# Side-chain replacements in a minibinder against a PadR protein

The target was a bacterial protein, Transcription regulator PadR N-terminal domain-containing protein.

Target sequence: MANYLGEFEIIVLAALVRLGDDAYGVSINDEIESRTGRTSSVGALYTTLSRLSAKGYVRSRLGEATPQRGGRAKKYFEITSEGLASLEQSARVLHGMLGGIAGWPQKAPG

Starting minibinder sequence: MEPREEEIKKYAFLINVMLDKGDPNPPEIEVGKDFVEAYFRGKTYRLPIESKEDLEFLAEALIEYFGLSPDAEVVLAIREVINQ

Modelled complex:
């Protein structure tokens, strides 16, 4: 079994899945804030992406450098198949622990 | 990787994100022998510089990991300080 994912690692991987080909520093940070209401620091995002990359769950690529961007390329991040498998396993574990909690989200019997 | 190099790459990532925002008021970055300091949207972000090698690695990270042009103003400023 791969290493367990921390909470923020799950959030970051999910953001990569949601963003697809358009995941870079700004877009990832914005997606997380929009979806969770959590203010995240760029430093925390970097640290988490670095750890996920070291685990083989994230890879990166440089986009095209163009004169319109002053010769600067964007660094894009993508979830790997290993990362997706790990995310799915974490989701199953969480659903297993959270499912069936009395009254949540179940209605009262009356 | 060395904790120091990771700290410097984290700062390079921060600079890269600020530059990518396309803000009409881009980050103001000052490079010195003892620090690099970025001012952006009312906040100051400082990386203490402990040696010339820190500046060399910062420039490398900006170019190689984050795709800045070797002619970008921040890269040129770093090289200017290195060559003093």
């Amino acid at each position: 079994m791969a290493n367990y994912l921390g909470e923020f690692e799950i959030i970051v991987l999910a953001a990569l899945v949601r963003l697809g080909d358009d995941a870079y520093g700004v877009s990832i940070n914005d997606e997380i804030e929009s979806r969770t209401g959590r203010t995240s620091s760029v430093g925390a995002l970097y640290t988490t992406l670095s750890r996920l990359s070291a685990k083989g769950y994230v890879r990166s690529r440089l986009g095209e450098a163009t004169p319109q961007r002053g010769g600067r390329a964007k660094k894009y991040f993508e979830i790997t198949s290993e990362g997706l498998a790990s995310l799915e396993q974490s989701a199953r574990v969480l659903h297993g622990m959270l499912g069936g909690i009395a009254g949540w989200p179940q209605k009262a019997p009356g | 990787m060395e904790p120091r190099e990771e700290e410097i790459k984290k700062y390079a990532f921060l600079i890269n994100v600020m530059l990518d925002k396309g803000d009409p008021n881009p980050p103001e970055i000052e490079v010195g022998k003892d620090f690099v300091e970025a001012y952006f949207r009312g906040k100051t972000y400082r990386l203490p510089i402990e040696s010339k090698e820190d500046l060399e690695f910062l420039a490398e990270a900006l170019i190689e990991y984050f795709g800045l042009s070797p002619d970008a103003e921040v890269v040129l400023a770093i090289r200017e300080v290195i060559n003093q």

All structures and outcomes described here were computed with a structural model and, though plausible, have not been checked by experiment.

## Around the target's Arg72 loop

The first step put tryptophan in place of Leu19, in the binder's first helix, and was predicted to strengthen binding. Leucine had rested against the target's Arg72 and formed a backbone hydrogen bond with it. Tryptophan kept only the packing, and binder Phe66 left target Lys75. A broad ring can suit arginine's flat end, though the contacts did not clearly explain the gain. This variant became the current lead.

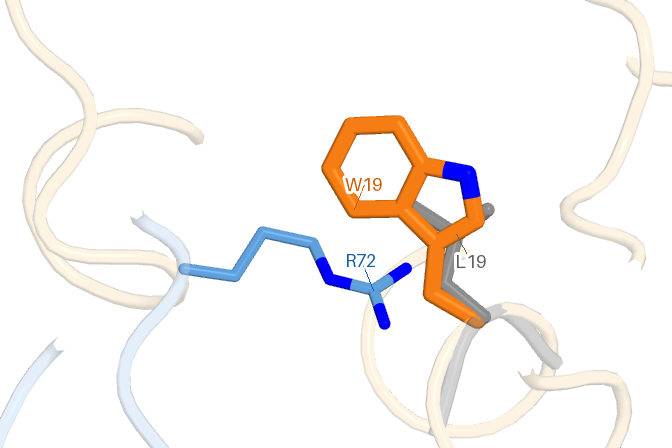
Tryptophan in place of Leu19 beside target Arg72, with the old side chain in gray, the new one in orange and the target in blue. Dashes in these pictures mark polar contacts in a single prediction; the description keeps to bonds found in a majority of the models.

Valine in place of Phe66, in the binder's second helix, ranked far worse. In the current lead, phenylalanine lay against target Arg72 and shared a backbone hydrogen bond with target Ala73. The variant could not be placed reliably on the target. Valine is short and branches near the backbone, so it may have lacked reach or unsettled the helix.

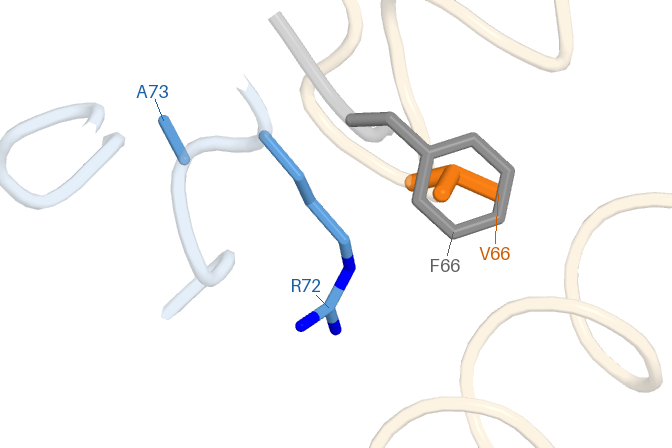
Valine in place of Phe66, with target Arg72 and Ala73.

Glutamine in place of Phe66 was predicted to weaken binding. It only grazed the target's Ala73 and Lys75, and a new contact between binder Lys21 and target Val26 did not compensate. The neutral amide apparently offered little in exchange for the ring's packing, and Phe66 stayed.

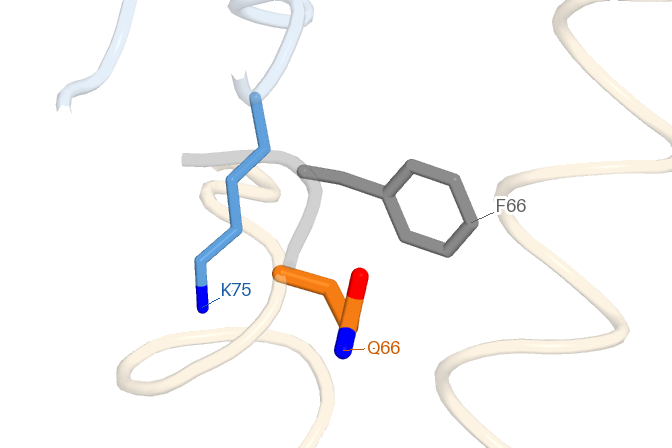
Glutamine in place of Phe66 near target Lys75, with the old binder laid onto the new pose.

## The target's helices and the binder's flanking loops

With tyrosine in place of Val17, in the first helix, the design was expected to be a stronger binder. Valine had covered the target's Gly25 and Val42. Tyrosine kept both and extended to target Val26, which binder Lys21 now touched as well. Glycine leaves room on a helix surface, and the larger ring probably filled that space better. Tyr17 joined Trp19 in the current lead.

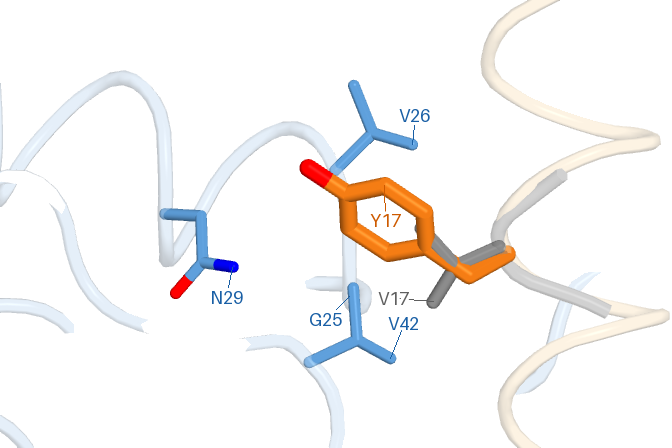
Tyrosine in place of Val17, with target Gly25, Val26, Asn29 and Val42.

The next step combined isoleucine in place of Glu6, arginine in place of Phe66 and aspartate in place of Ser69, and the calculation disfavored it. Glu6, in the first helix, had packed against and hydrogen-bonded to target Tyr46, which isoleucine hardly reached. Arg66 bonded to the backbone of target Ala73 but brought its positive charge against target Arg72. Binder loop position 69 made no lasting contact in either form. Repulsion and the lost hold on Tyr46 were both plausible causes, but could not be separated.

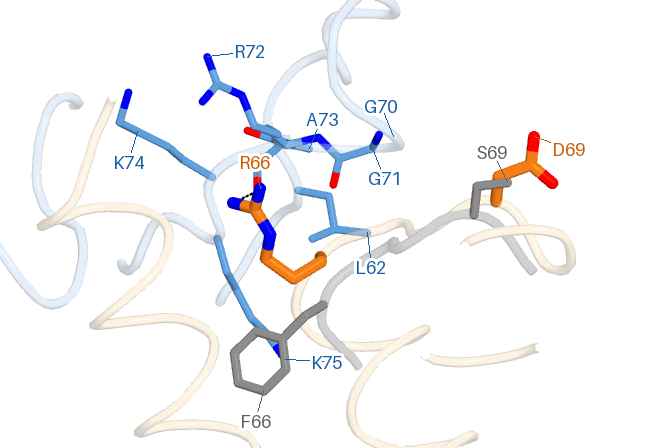
Arginine in place of Phe66 and aspartate in place of Ser69, with target Leu62 and Gly70 through Lys75.

Alanine in place of Pro26, in a binder loop, left the ranking about the same. Proline had only brushed target Arg72, and alanine had no steady partner, so there was probably little to lose. The current lead was kept.

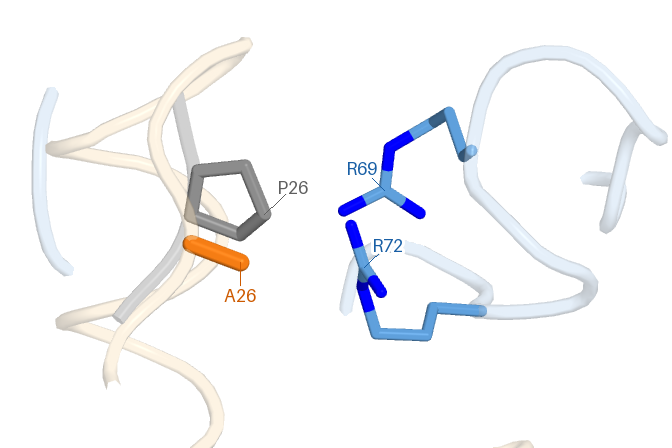
Alanine in place of Pro26, with target Arg69 and Arg72.

Glycine in place of Pro24 was predicted to leave binding essentially unchanged and was not carried forward. Neither residue engaged the target consistently, and this binder loop seemed to tolerate glycine's extra flexibility.

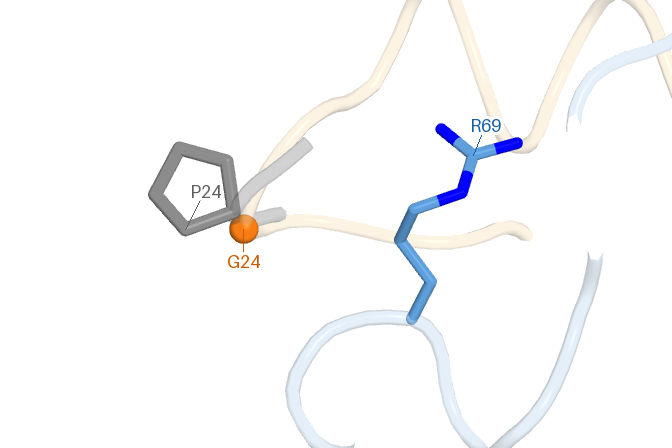
Glycine in place of Pro24, with target Arg69.

Phenylalanine in place of Glu6, leucine in place of Phe13 and serine in place of Pro24 were together predicted to destabilize the complex severely. No dependable binding arrangement emerged. In the current lead, Phe13 projected from the first helix into a hydrophobic pocket formed by the target's Val42, Leu45, Tyr46, Leu49 and Phe77. Leucine may have underfilled it, although Glu6's hydrogen bond to target Tyr46 was also given up, and no single replacement could be blamed.

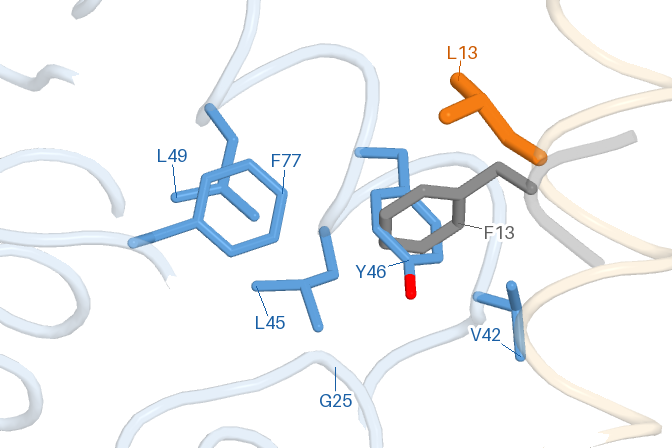
Leucine in place of Phe13, with target Gly25, Val42, Leu45, Tyr46, Leu49 and Phe77.

## Along the target's Arg69 to Lys75 stretch

Tyrosine in place of Pro26 was neither favored nor disfavored by the calculation. The ring skimmed the target's Gln68 and Arg69 instead of Arg72. Binder Asp20 gained a salt bridge to target Arg72, while binder Tyr65 lost its packing against target Lys75. These shifts may have cancelled out, and Pro26 remained.

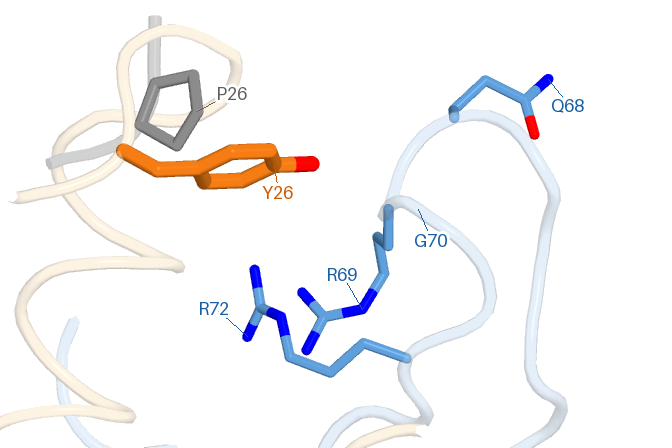
Tyrosine in place of Pro26, with target Gln68, Arg69, Gly70 and Arg72.

Leucine in place of Trp19, which restored the starting residue, ranked better. Tryptophan's packing against target Arg72 gave way to a backbone hydrogen bond. Binder Asp20 also formed a salt bridge with that arginine, and binder Gly67 paired backbone to backbone with target Ala73. Tryptophan had been preferred while the binder carried Val17, so the preference apparently depended on context: with Tyr17 present, the smaller leucine may have let the target loop settle into these polar contacts. The current lead now differed from the start only by Tyr17.

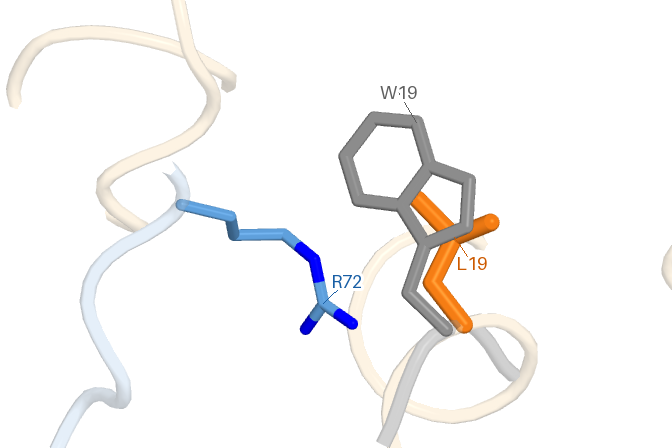
Leucine in place of Trp19, with target Arg72.

A step with phenylalanine in place of Glu6, methionine in place of Leu19 and glutamate in place of Lys21 made no appreciable difference to predicted binding. Phe6 traded hydrogen bonds to the target's Tyr46 and Ser50 for packing across its Tyr46 and Thr47. Met19 kept the backbone bond to target Arg72 and also lay against it. Glu21 lost lysine's salt bridge to target Asp30 and most of its contact with target Val26. Added packing may have balanced the lost polar bonds, and none of these replacements was adopted.

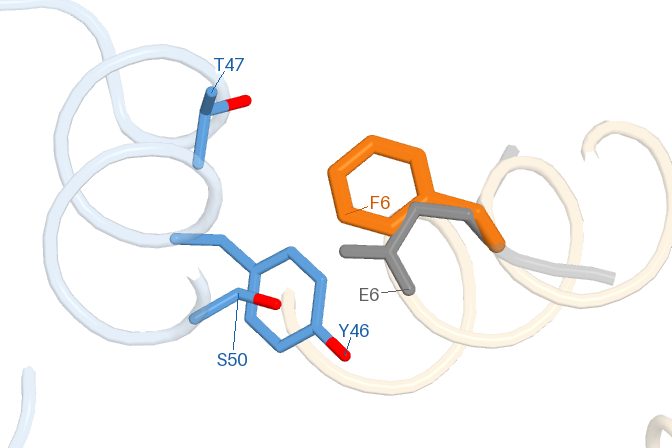
Phenylalanine in place of Glu6, with target Tyr46, Thr47 and Ser50.

Arginine in place of Lys9, tryptophan in place of Phe66 and lysine in place of Gly67 gave a design expected to be a weaker binder. Arg9 still leaned on target Tyr46, and Trp66 on target Lys75. Lys67 touched target Leu62 but lacked glycine's backbone bond to target Ala73. Although binder Asn16 gained a hydrogen bond to target Arg72, the binder's Glu6, Phe13 and Leu19 lost their links to the target's Ser50, Phe77 and Arg72, respectively. Such scattered losses suggested that the added bulk had shifted the whole binder.

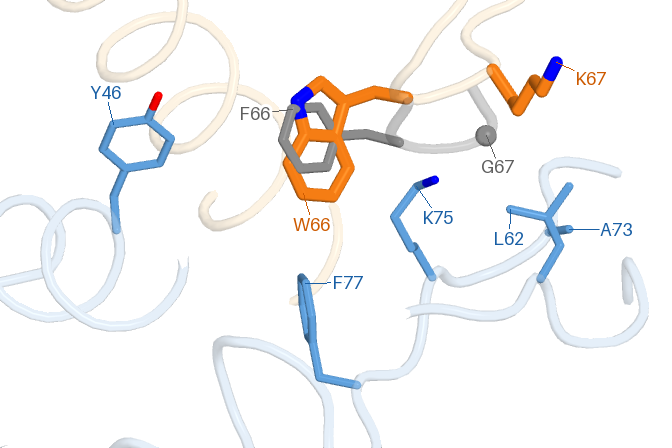
Tryptophan in place of Phe66 and lysine in place of Gly67, with target Tyr46, Leu62, Ala73, Lys75 and Phe77.

Glutamate in place of Tyr65, in the second helix, ranked about level with the current lead. It preserved the backbone hydrogen bond to Lys75, on a target strand, and added a salt bridge to the same residue. Charges must shed water to pair, which may explain why the bridge brought no net benefit. The replacement was not taken up at this step.

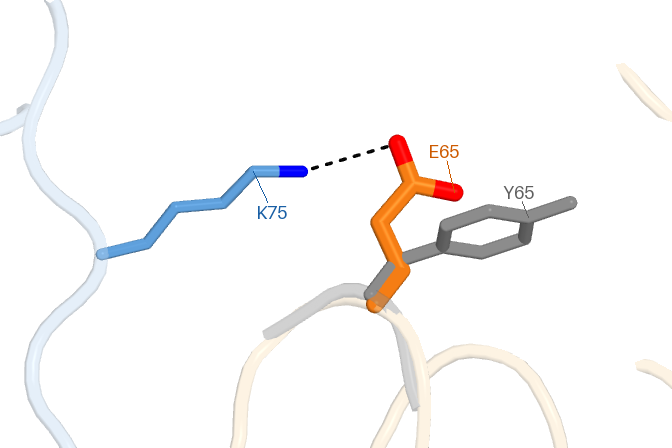
Glutamate in place of Tyr65, with target Lys75.

Glutamate in place of Phe66 left the predicted stability of the complex about the same. Packing against target Lys75 became a salt bridge. The binder's Asn16 and Ser69 picked up target Arg72 and Gly71, respectively, while its Lys9 left target Tyr46 and its Leu19 lost the backbone bond to Arg72. An aromatic ring was thus not essential here. A complementary charge may have compensated where neutral glutamine had not, though glutamine was tried in a different lead. Phe66 was retained.

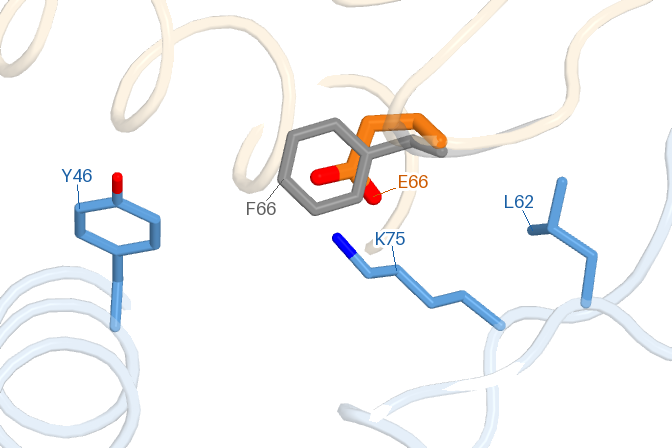
Glutamate in place of Phe66, with target Tyr46, Leu62 and Lys75.

## Around the target's Tyr46

The calculation strongly disfavored the combination of tyrosine in place of Lys10, serine in place of Tyr17 and asparagine in place of Gly67. The model found no trustworthy pose, leaving only the old contacts as clues. Lys10 had lain over target Gly43 and Tyr46. Tyr17 had covered target Gly25, Val26 and Val42 while hydrogen-bonding to target Asn29, and Gly67 had bonded to the backbone of target Ala73. Crowding at position 10, lost coverage at 17 or an altered loop at 67 could each have contributed.

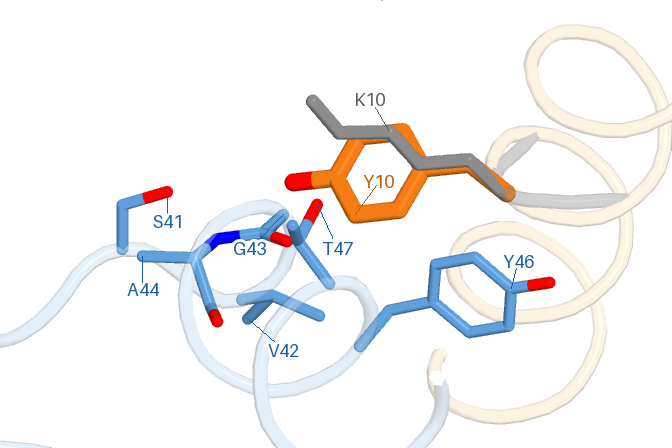
Tyrosine in place of Lys10, with the variant laid onto the earlier design's pose beside target Ser41, Val42, Gly43, Ala44, Tyr46 and Thr47.

Tyrosine in place of Phe13 was predicted to weaken binding greatly. Phenylalanine had nestled among the target's Val42, Leu45, Tyr46, Leu49 and Phe77, and one added hydroxyl left the binder without a convincing placement. The pocket probably had neither room nor a hydrogen-bond partner for that group. Burying an unpaired hydroxyl is costly, even when the replacement looks conservative.

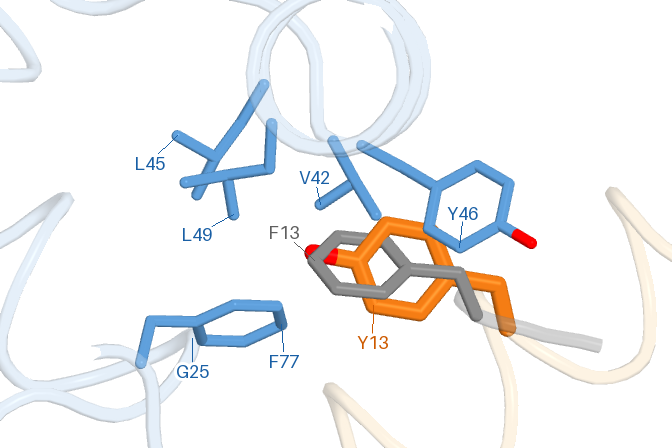
Tyrosine in place of Phe13, with target Gly25, Val42, Leu45, Tyr46, Leu49 and Phe77.

With leucine in place of Lys10, in the first helix, the design ranked worse. Leucine met target Gly43 and Tyr46 just as lysine had, but the binder's neighboring Lys9 lost its contact with Tyr46. Lysine's slender, flexible chain may have fitted this surface better than a branched one, though the contacts offered only a partial explanation. Lys10 stayed.

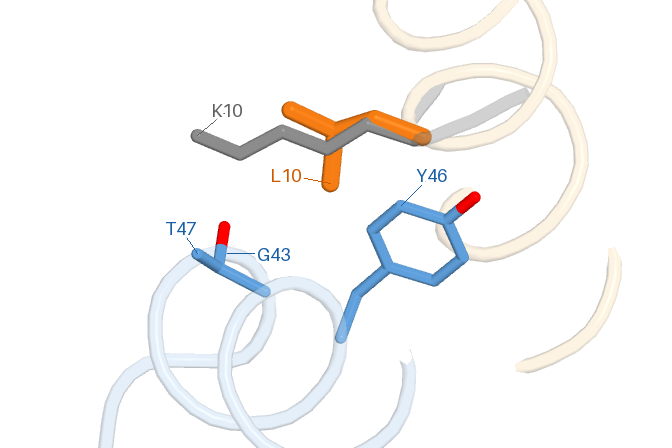
Leucine in place of Lys10, with target Gly43, Tyr46 and Thr47.

Phenylalanine in place of Glu6, glutamate in place of Tyr65 and phenylalanine in place of Leu68 were together predicted to stabilize the complex. Phe6 gave up glutamate's hydrogen bonds and spread over the target's Tyr46, Thr47 and Ser50. Glu65 kept the backbone bond to target Lys75, formed a salt bridge with it and hydrogen-bonded to Tyr46. In the binder loop, Phe68 rested against target Arg72 as leucine had. Binder Asn16 gained a hydrogen bond to that arginine, while Leu19 lost its backbone bond to it.

Glu65 had been neutral alone, and Phe6 had appeared only in combinations, so the gain could not be assigned to any one replacement. Possibly Glu65 took over hydrogen bonding to Tyr46 while Phe6 covered the surrounding surface. All three were carried forward.

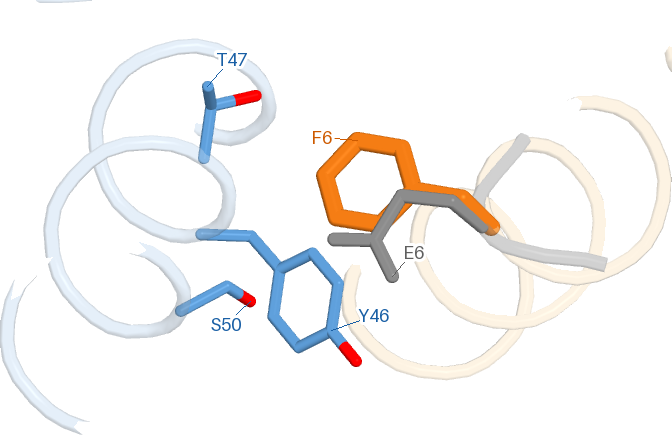
Phenylalanine in place of Glu6, shown against target Tyr46, Thr47 and Ser50.

## The interface as a whole

The best design overall carried Phe6, Tyr17, Glu65 and Phe68. It ranked far better than the start, and its interface was predicted with confidence.

Its sequence was: MEPREFEIKKYAFLINYMLDKGDPNPPEIEVGKDFVEAYFRGKTYRLPIESKEDLEFLAEALIEEFGFSPDAEVVLAIREVINQ

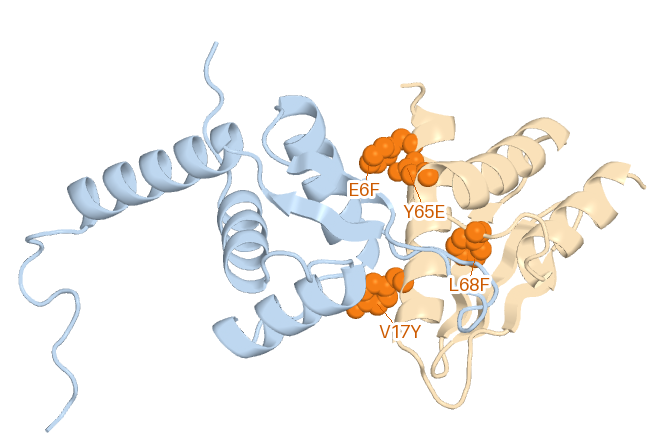
The whole final complex, with the target in pale blue, the binder in pale orange and the side chains that differ from the start as orange spheres.

The predictions favored a first helix that laid aromatic side chains along the target's helices. Phenylalanine suited binder position 13, in the pocket of target Val42, Leu45, Tyr46 and Phe77. Tyrosine at 17, which helped on its own, covered target Gly25, Val26 and Val42 and hydrogen-bonded to target Asn29. The binder's Lys9 and Lys10 supplied long, flexible chains beside target Tyr46, joined in the best combination by Phe6 and Glu65.

Along the target's positively charged loop and strand, the predictions favored acidic partners, packing and backbone pairing. Binder Asp20 paired with target Arg69 and Arg72, and binder Glu65 with target Lys75. Position 66 accepted phenylalanine or glutamate against that lysine, Gly67 bonded to the backbone of target Ala73, and Phe68 lay against Arg72. Once Tyr17 was present, leucine was preferred to tryptophan at binder position 19. Single replacements at binder positions 24 and 26 mattered little.

The calculation argued against a hydroxyl on the ring at binder position 13, leucine at 10, and valine or glutamine at 66. With less certainty, because they were seen only in combinations, it also counted against a smaller residue at 13, serine at 17, a positive charge at 66 and a larger residue in place of Gly67.